# Designing a nanobody against KLLA0A07777p

The target is KLLA0A07777p, a protein from *Kluyveromyces*, shown here as a sequence that may be one domain of it: MTVPENVLTTHQRVIQSCVLYNIVPRSIARAWEPQHLLWKGKLIVDELLHLDGSNQSTMMQPSLYRFRFVSDKEDGVDKEDINSDERLFCETQVISNLKELHTVLQRREKWYQIAMLCEGQHRHQIALELQIKDAYQMQLFEDIILRIRDEYEIFQEMYDGY

The starting nanobody, numbered sequentially along the chain: QVQLVESGGGLVQAGGSLRLSCAASGSIFSLSPSGWYRQAPGKERELVAAISASRGYRYYADSVKGRFTISRDNAKNTVYLQMNSLKPEDTAVYYCAAKDSETSTRYWGQGTQVTVSS

Every structure and every outcome described here is a model's prediction; nothing was measured in a laboratory, and whether any of these designs really binds is unknown.

## CDR2 along the target's helix

The first variant, S52Y + G56H + Y57F + A97G, was computed to be strongly unfavorable, so the starting design remained the current lead. Three of the edits sat in CDR2, the second binding loop, and A97G in CDR3. In the lead, binder S52 hydrogen-bonded to target D150, the backbone of G56 did the same, and Y57 lay across R147, D150, E151 and I154. A97 made only marginal contact with M158. The model could not place the variant with confidence, so its contacts explain little, and the four edits cannot be separated.

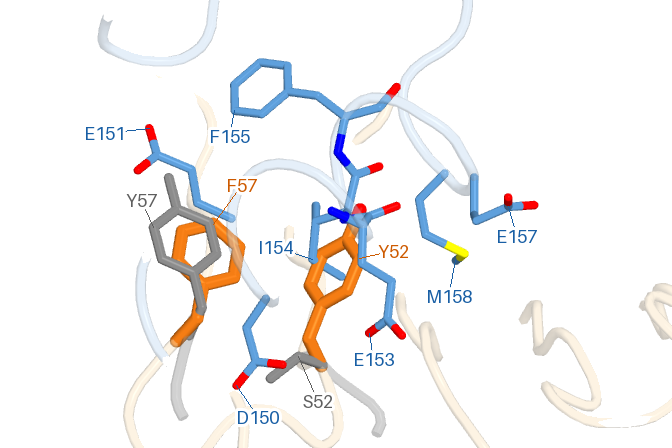
S52Y and Y57F laid onto the earlier design's pose, near target residues D150, E151, I154 and M158, with the old side chains in gray, the new ones in orange and the target in blue. Throughout, dashed lines are the polar contacts of just the one model drawn; only those that persist from model to model count as bonds in the text.

Y57F alone was computed to be roughly neutral, and the lead did not change. Phenylalanine is tyrosine without its hydroxyl. It kept the contacts with target R147, D150, E151 and I154 and added F155. The likely reading is that the aromatic ring does most of the work at this position, with the hydroxyl contributing little.

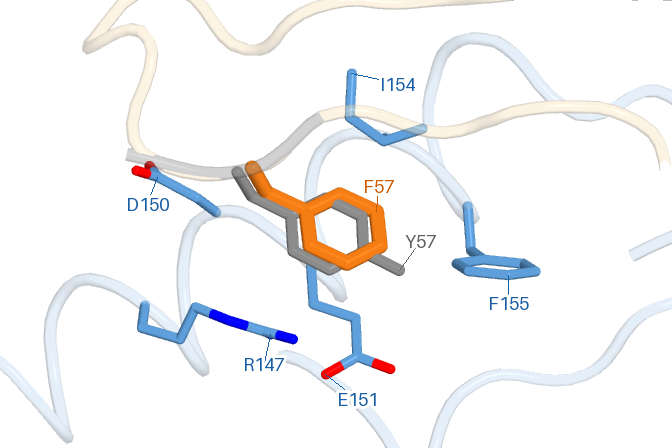
Y57F beside target residues R147, D150, E151, I154 and F155.

## CDR1 and CDR3 at the helix end

P33G + S34I + G35L + Y57R was computed to be strongly unfavorable, and the lead was kept. The first three edits fell in CDR1, where P33 touched target E153, E157 and M158 while S34 and G35 only grazed M158. The fourth replaced the CDR2 aromatic with a charged chain. No reliable placement emerged for the variant, and nothing here shows which edit did the harm.

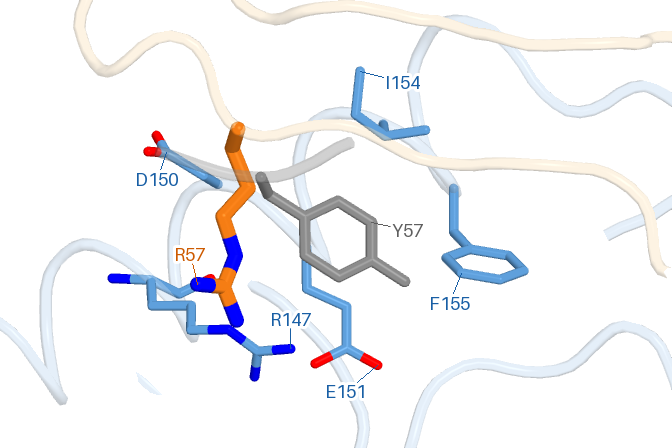
Y57R laid onto the earlier design's pose, near target residues R147, D150, E151, I154 and F155.

R106Y, a single edit in CDR3, was predicted to be strongly unfavorable, and the lead stood. The arginine side chain had hydrogen-bonded to the backbone of target E157 and formed a salt bridge with D160. Tyrosine carries no positive charge, so it cannot replace that salt bridge, which probably accounts for at least part of the loss. The variant's own pose was too uncertain to say more.

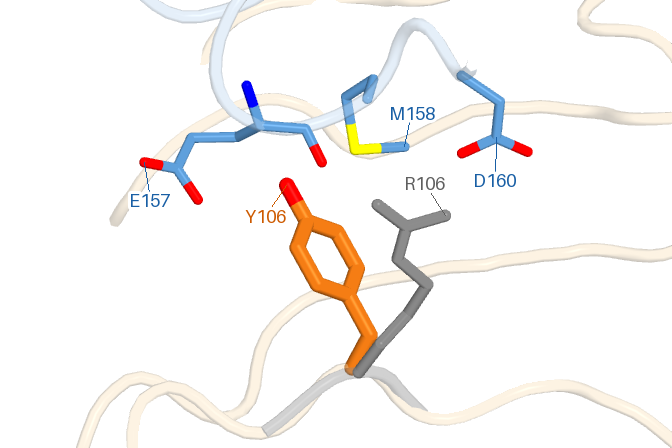
R106Y laid onto the earlier design's pose, near target residues E157, M158 and D160.

S34N, back in CDR1, was also computed to be strongly unfavorable and was not carried forward. S34 had made only slight contact with target M158, so there was little direct interaction to lose. Asparagine is larger than serine, and the added size may be poorly tolerated here, but with no trustworthy pose for the variant that remains a guess.

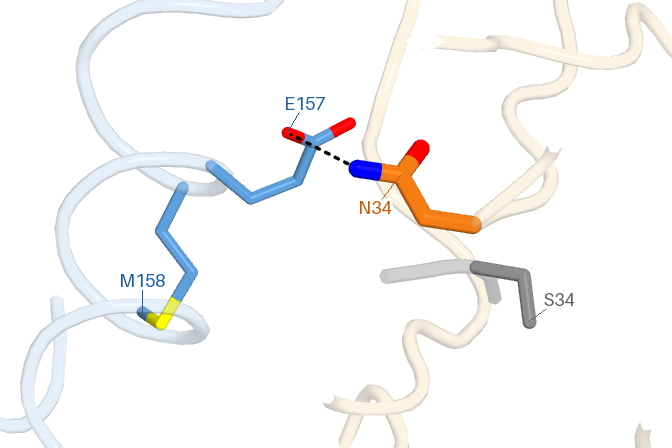
S34N near target residues E157 and M158.

## The tip and floor of CDR2

S54Y was computed to be strongly unfavorable, leaving the lead as it was. In the lead, S54 hydrogen-bonded to target D150; the tyrosine held no lasting contact with the target. Its neighbor R55 picked up a salt bridge with D143 and touched L146, yet the prediction still fell sharply. Tyrosine's bulk is a plausible cause, since a small side chain had fitted beside D150.

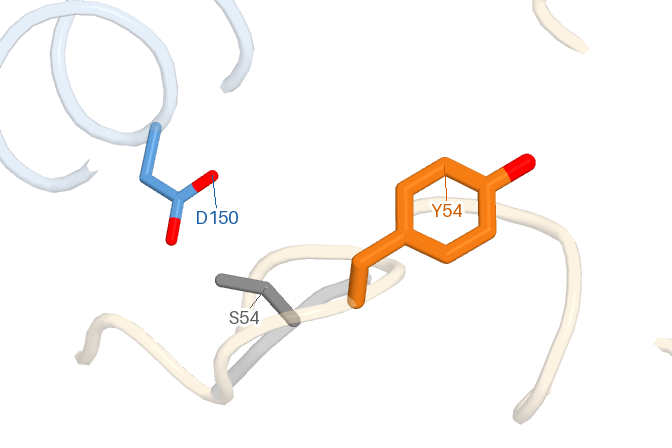
S54Y near target residue D150.

R55S was computed to be favorable and became the current lead. At the tip of CDR2, R55 had held no lasting contact with the target. The serine touched L146 and R147 and hydrogen-bonded to D150 through both its side chain and its backbone. S54 also gained contact with L146, while S52 and Y59 lost theirs with I154. A short polar side chain probably suits this spot because it can sit close to the acidic D150.

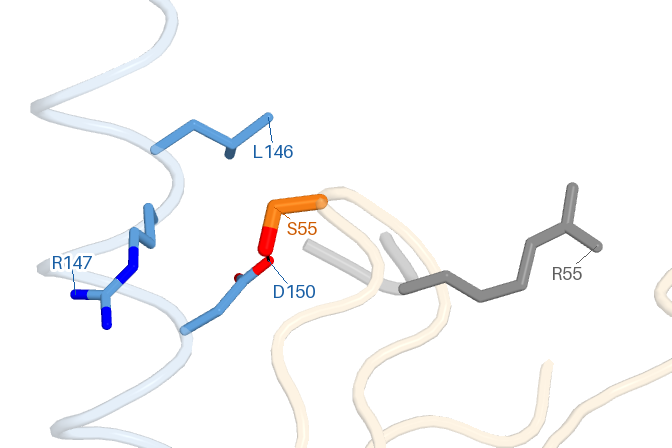
R55S near target residues L146, R147 and D150, with the old binder laid onto the new pose.

S52L, tested on that new lead, was predicted to be strongly unfavorable and was dropped. S52 had hydrogen-bonded to target D150. Leucine still touched D150 and added E153 and I154, but its side chain cannot hydrogen-bond, and S54 lost its own hydrogen bond to D150 as well. The likely lesson is that extra greasy contact did not make up for lost polar pairing with an acidic residue.

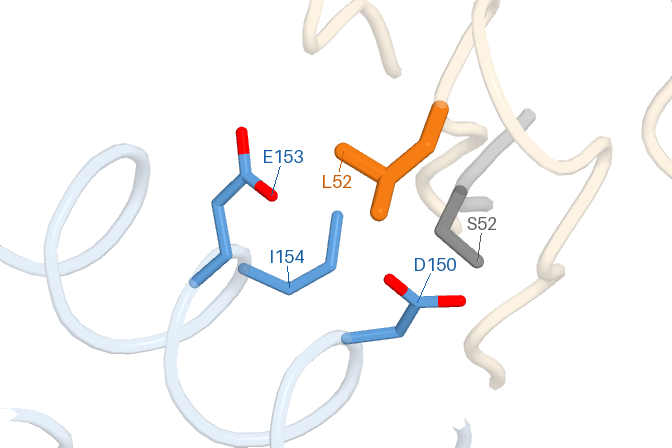
S52L near target residues D150, E153 and I154.

A50G was computed to be unfavorable, though less severely than the variant before it, and the lead was retained. A50 lies at the start of CDR2, where its methyl group touched target I154 and M158. Glycine has no side chain, and only a faint contact with I154 survived. Losing that small hydrophobic surface probably explains the drop.

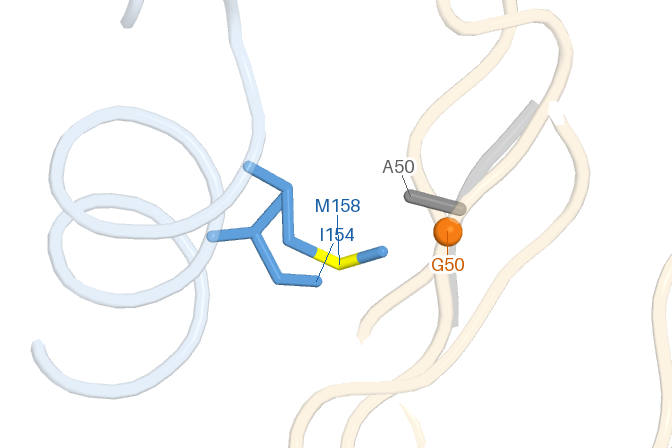
A50G near target residues I154 and M158.

## From CDR1 back across CDR2

S34D was computed to be strongly unfavorable, so the lead did not move. It returned to the CDR1 position that lies near target M158. Aspartate, like the asparagine tried earlier, is larger than serine, which again hints at limited room. The uncertain pose offers no contacts to test that idea.

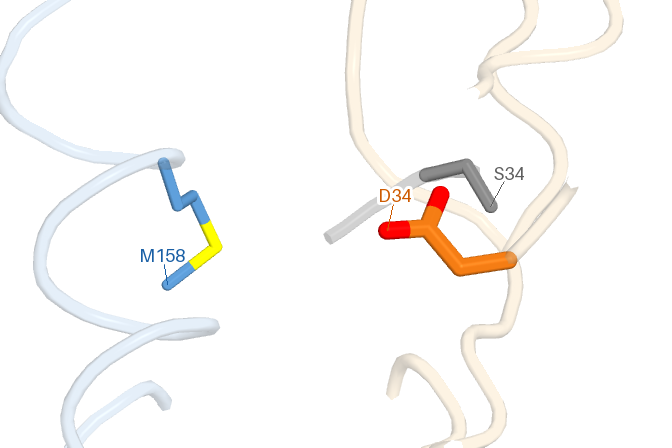
S34D near target residue M158.

S55W was predicted to be strongly unfavorable, and S55 stayed in the lead. That serine had been touching target L146 and R147 and hydrogen-bonding to D150. Tryptophan is far bulkier, and its size probably disrupts the close fit, although the model gave no dependable pose that would show how.

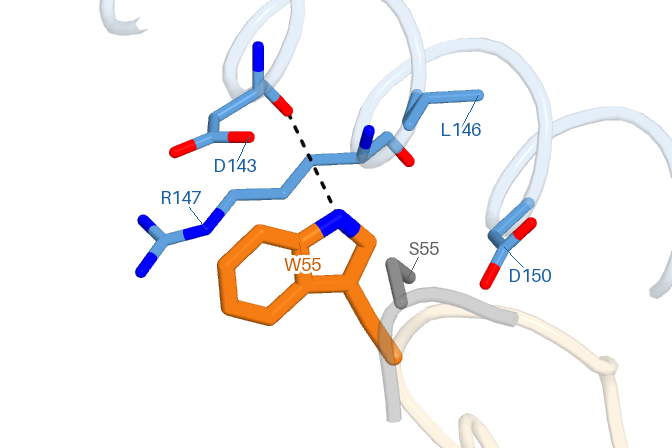
S55W near target residues D143, L146, R147 and D150.

Y59F was computed to be favorable and became the new lead. Position 59 lies at the far end of CDR2, where the tyrosine had touched target M60 and F155. Phenylalanine kept both and added I154 and Y159. Elsewhere, D62 reached M60, and the backbone of R45 hydrogen-bonded to Y162. Removing a hydroxyl from a largely hydrophobic patch is the likely benefit.

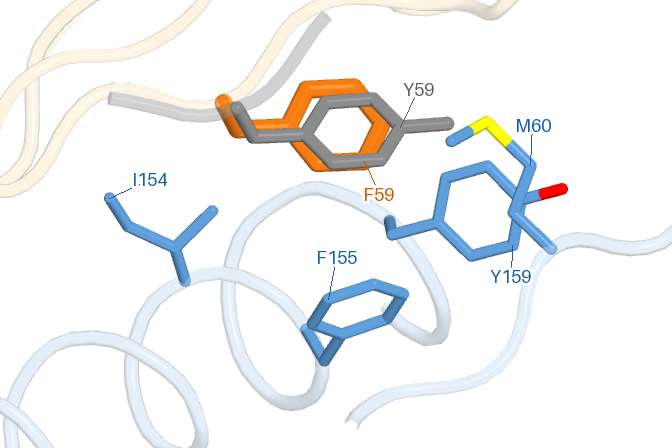
Y59F near target residues M60, I154, F155 and Y159.

S54W + S55F + Y57N + A97Y was computed to be strongly unfavorable and went no further. It put large aromatics at two CDR2 serines facing target L146 and D150, removed the aromatic ring at 57, and enlarged A97 in CDR3. The model settled on no clear pose. Bulk at 54 and at 55 had each fared badly alone, so those edits are reasonable suspects, but the shares of blame are unknown.

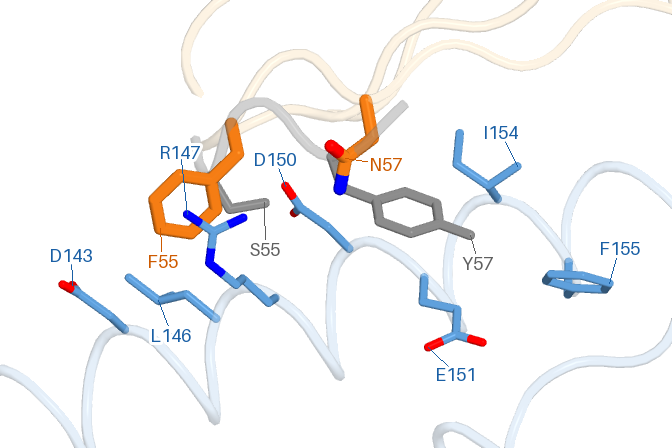
S55F and Y57N near target residues D143, L146, R147, D150, E151, I154 and F155.

G56S was computed to be roughly neutral, and the lead stayed in place. G56 had made only a faint contact with target D150, whereas the serine hydrogen-bonded to D150 and touched L146 and R147. At the same time, P33 lost I154, and Y37 and R45 lost contacts with Y162. Those losses may have offset the new polar contact.

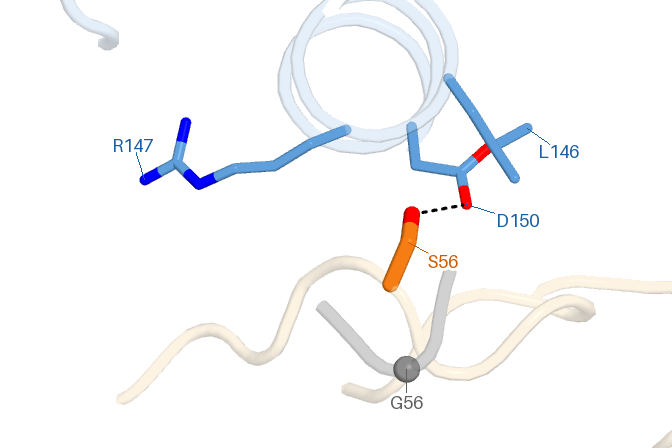
G56S near target residues L146, R147 and D150.

## CDR3 and CDR1 beside two glutamates

K99P was also computed to be roughly neutral, and it was not carried forward on its own. K99, in CDR3, had formed salt bridges with target E153 and E157. Proline has no charge and gave those up, but it touched E157 and M158. R106 meanwhile gained contact with M158 and a salt bridge with D160, while Y37 and R45 lost contacts with Y162. The gains and losses plausibly balanced.

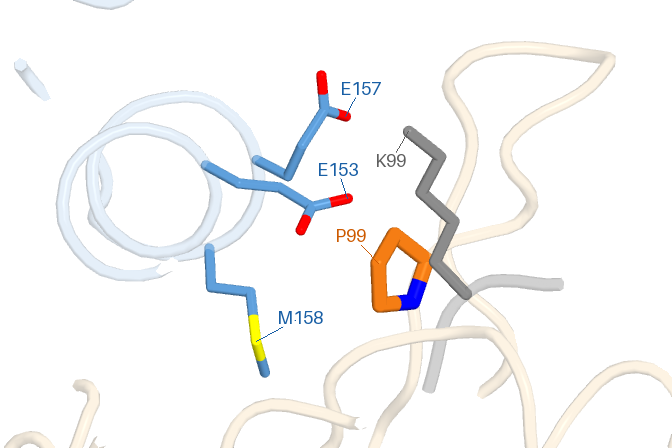
K99P near target residues E153, E157 and M158.

S32K + P33N + G56S + K99P was computed to be favorable and became the lead. N33 hydrogen-bonded to target E153 and E157 and still touched I154, S56 hydrogen-bonded to D150, and P99 lay against E157 and M158. K32 made no lasting contact. Since G56S and K99P had each been neutral alone, the gain may come from the CDR1 edits or from the combination. Asparagine's polar side chain suits the two glutamates, but P33N was never tested by itself.

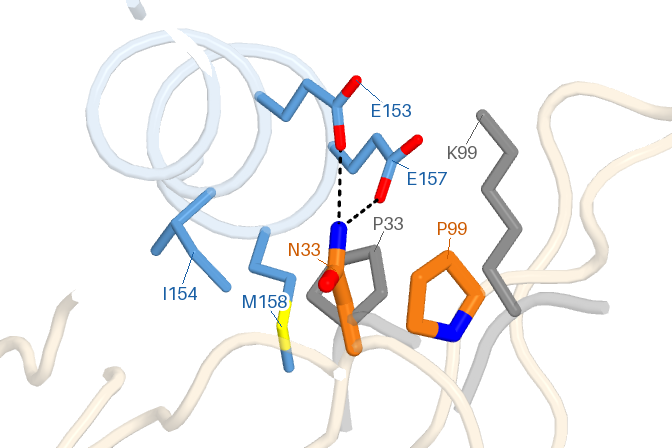
P33N and K99P near target residues E153, I154, E157 and M158.

That last variant was the best overall, computed to be strongly favorable relative to the start and with a confidently predicted interface: QVQLVESGGGLVQAGGSLRLSCAASGSIFSLKNSGWYRQAPGKERELVAAISASSSYRFYADSVKGRFTISRDNAKNTVYLQMNSLKPEDTAVYYCAAPDSETSTRYWGQGTQVTVSS

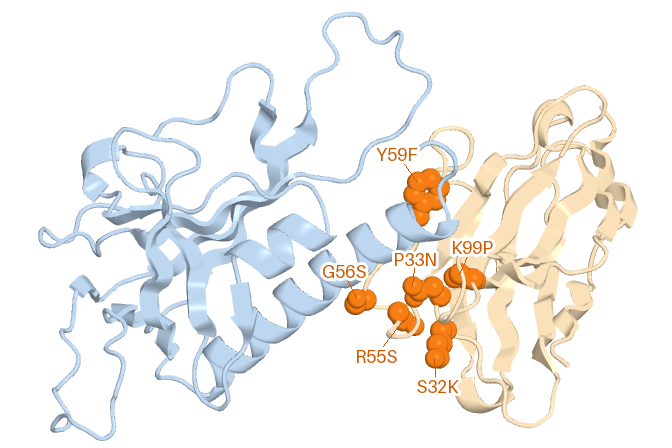
The whole final complex, with the target in pale blue, the binder in pale orange and the side chains that differ from the start as orange spheres.

## What this target wants from a binder

The predictions favor small, polar side chains in CDR2 around target D150. Serines at 52, 54 and 56 all hydrogen-bond to it in the final model, and serine at 55 was favored over arginine. Leucine at 52, tyrosine at 54 and tryptophan at 55 were each strongly disfavored, so bulk there is best avoided.

Next to that polar patch, the predictions favor hydrophobic surface. Position 57 appears to need an aromatic ring, with tyrosine and phenylalanine about equal; its other replacements were tried only in groups. Position 59 favors phenylalanine against M60, F155 and Y159, and position 50 favors alanine over glycine against I154 and M158.

At the helix end, R106 is worth keeping for its salt bridge with D160 and its hydrogen bonds to the backbone of E157 and M158. Position 99 accepts lysine or proline about equally. Asparagine at 33 looks promising beside E153 and E157, though its own contribution is unproven. Serine at 34 is best left alone, since asparagine and aspartate were both strongly disfavored there, for reasons the contacts do not settle.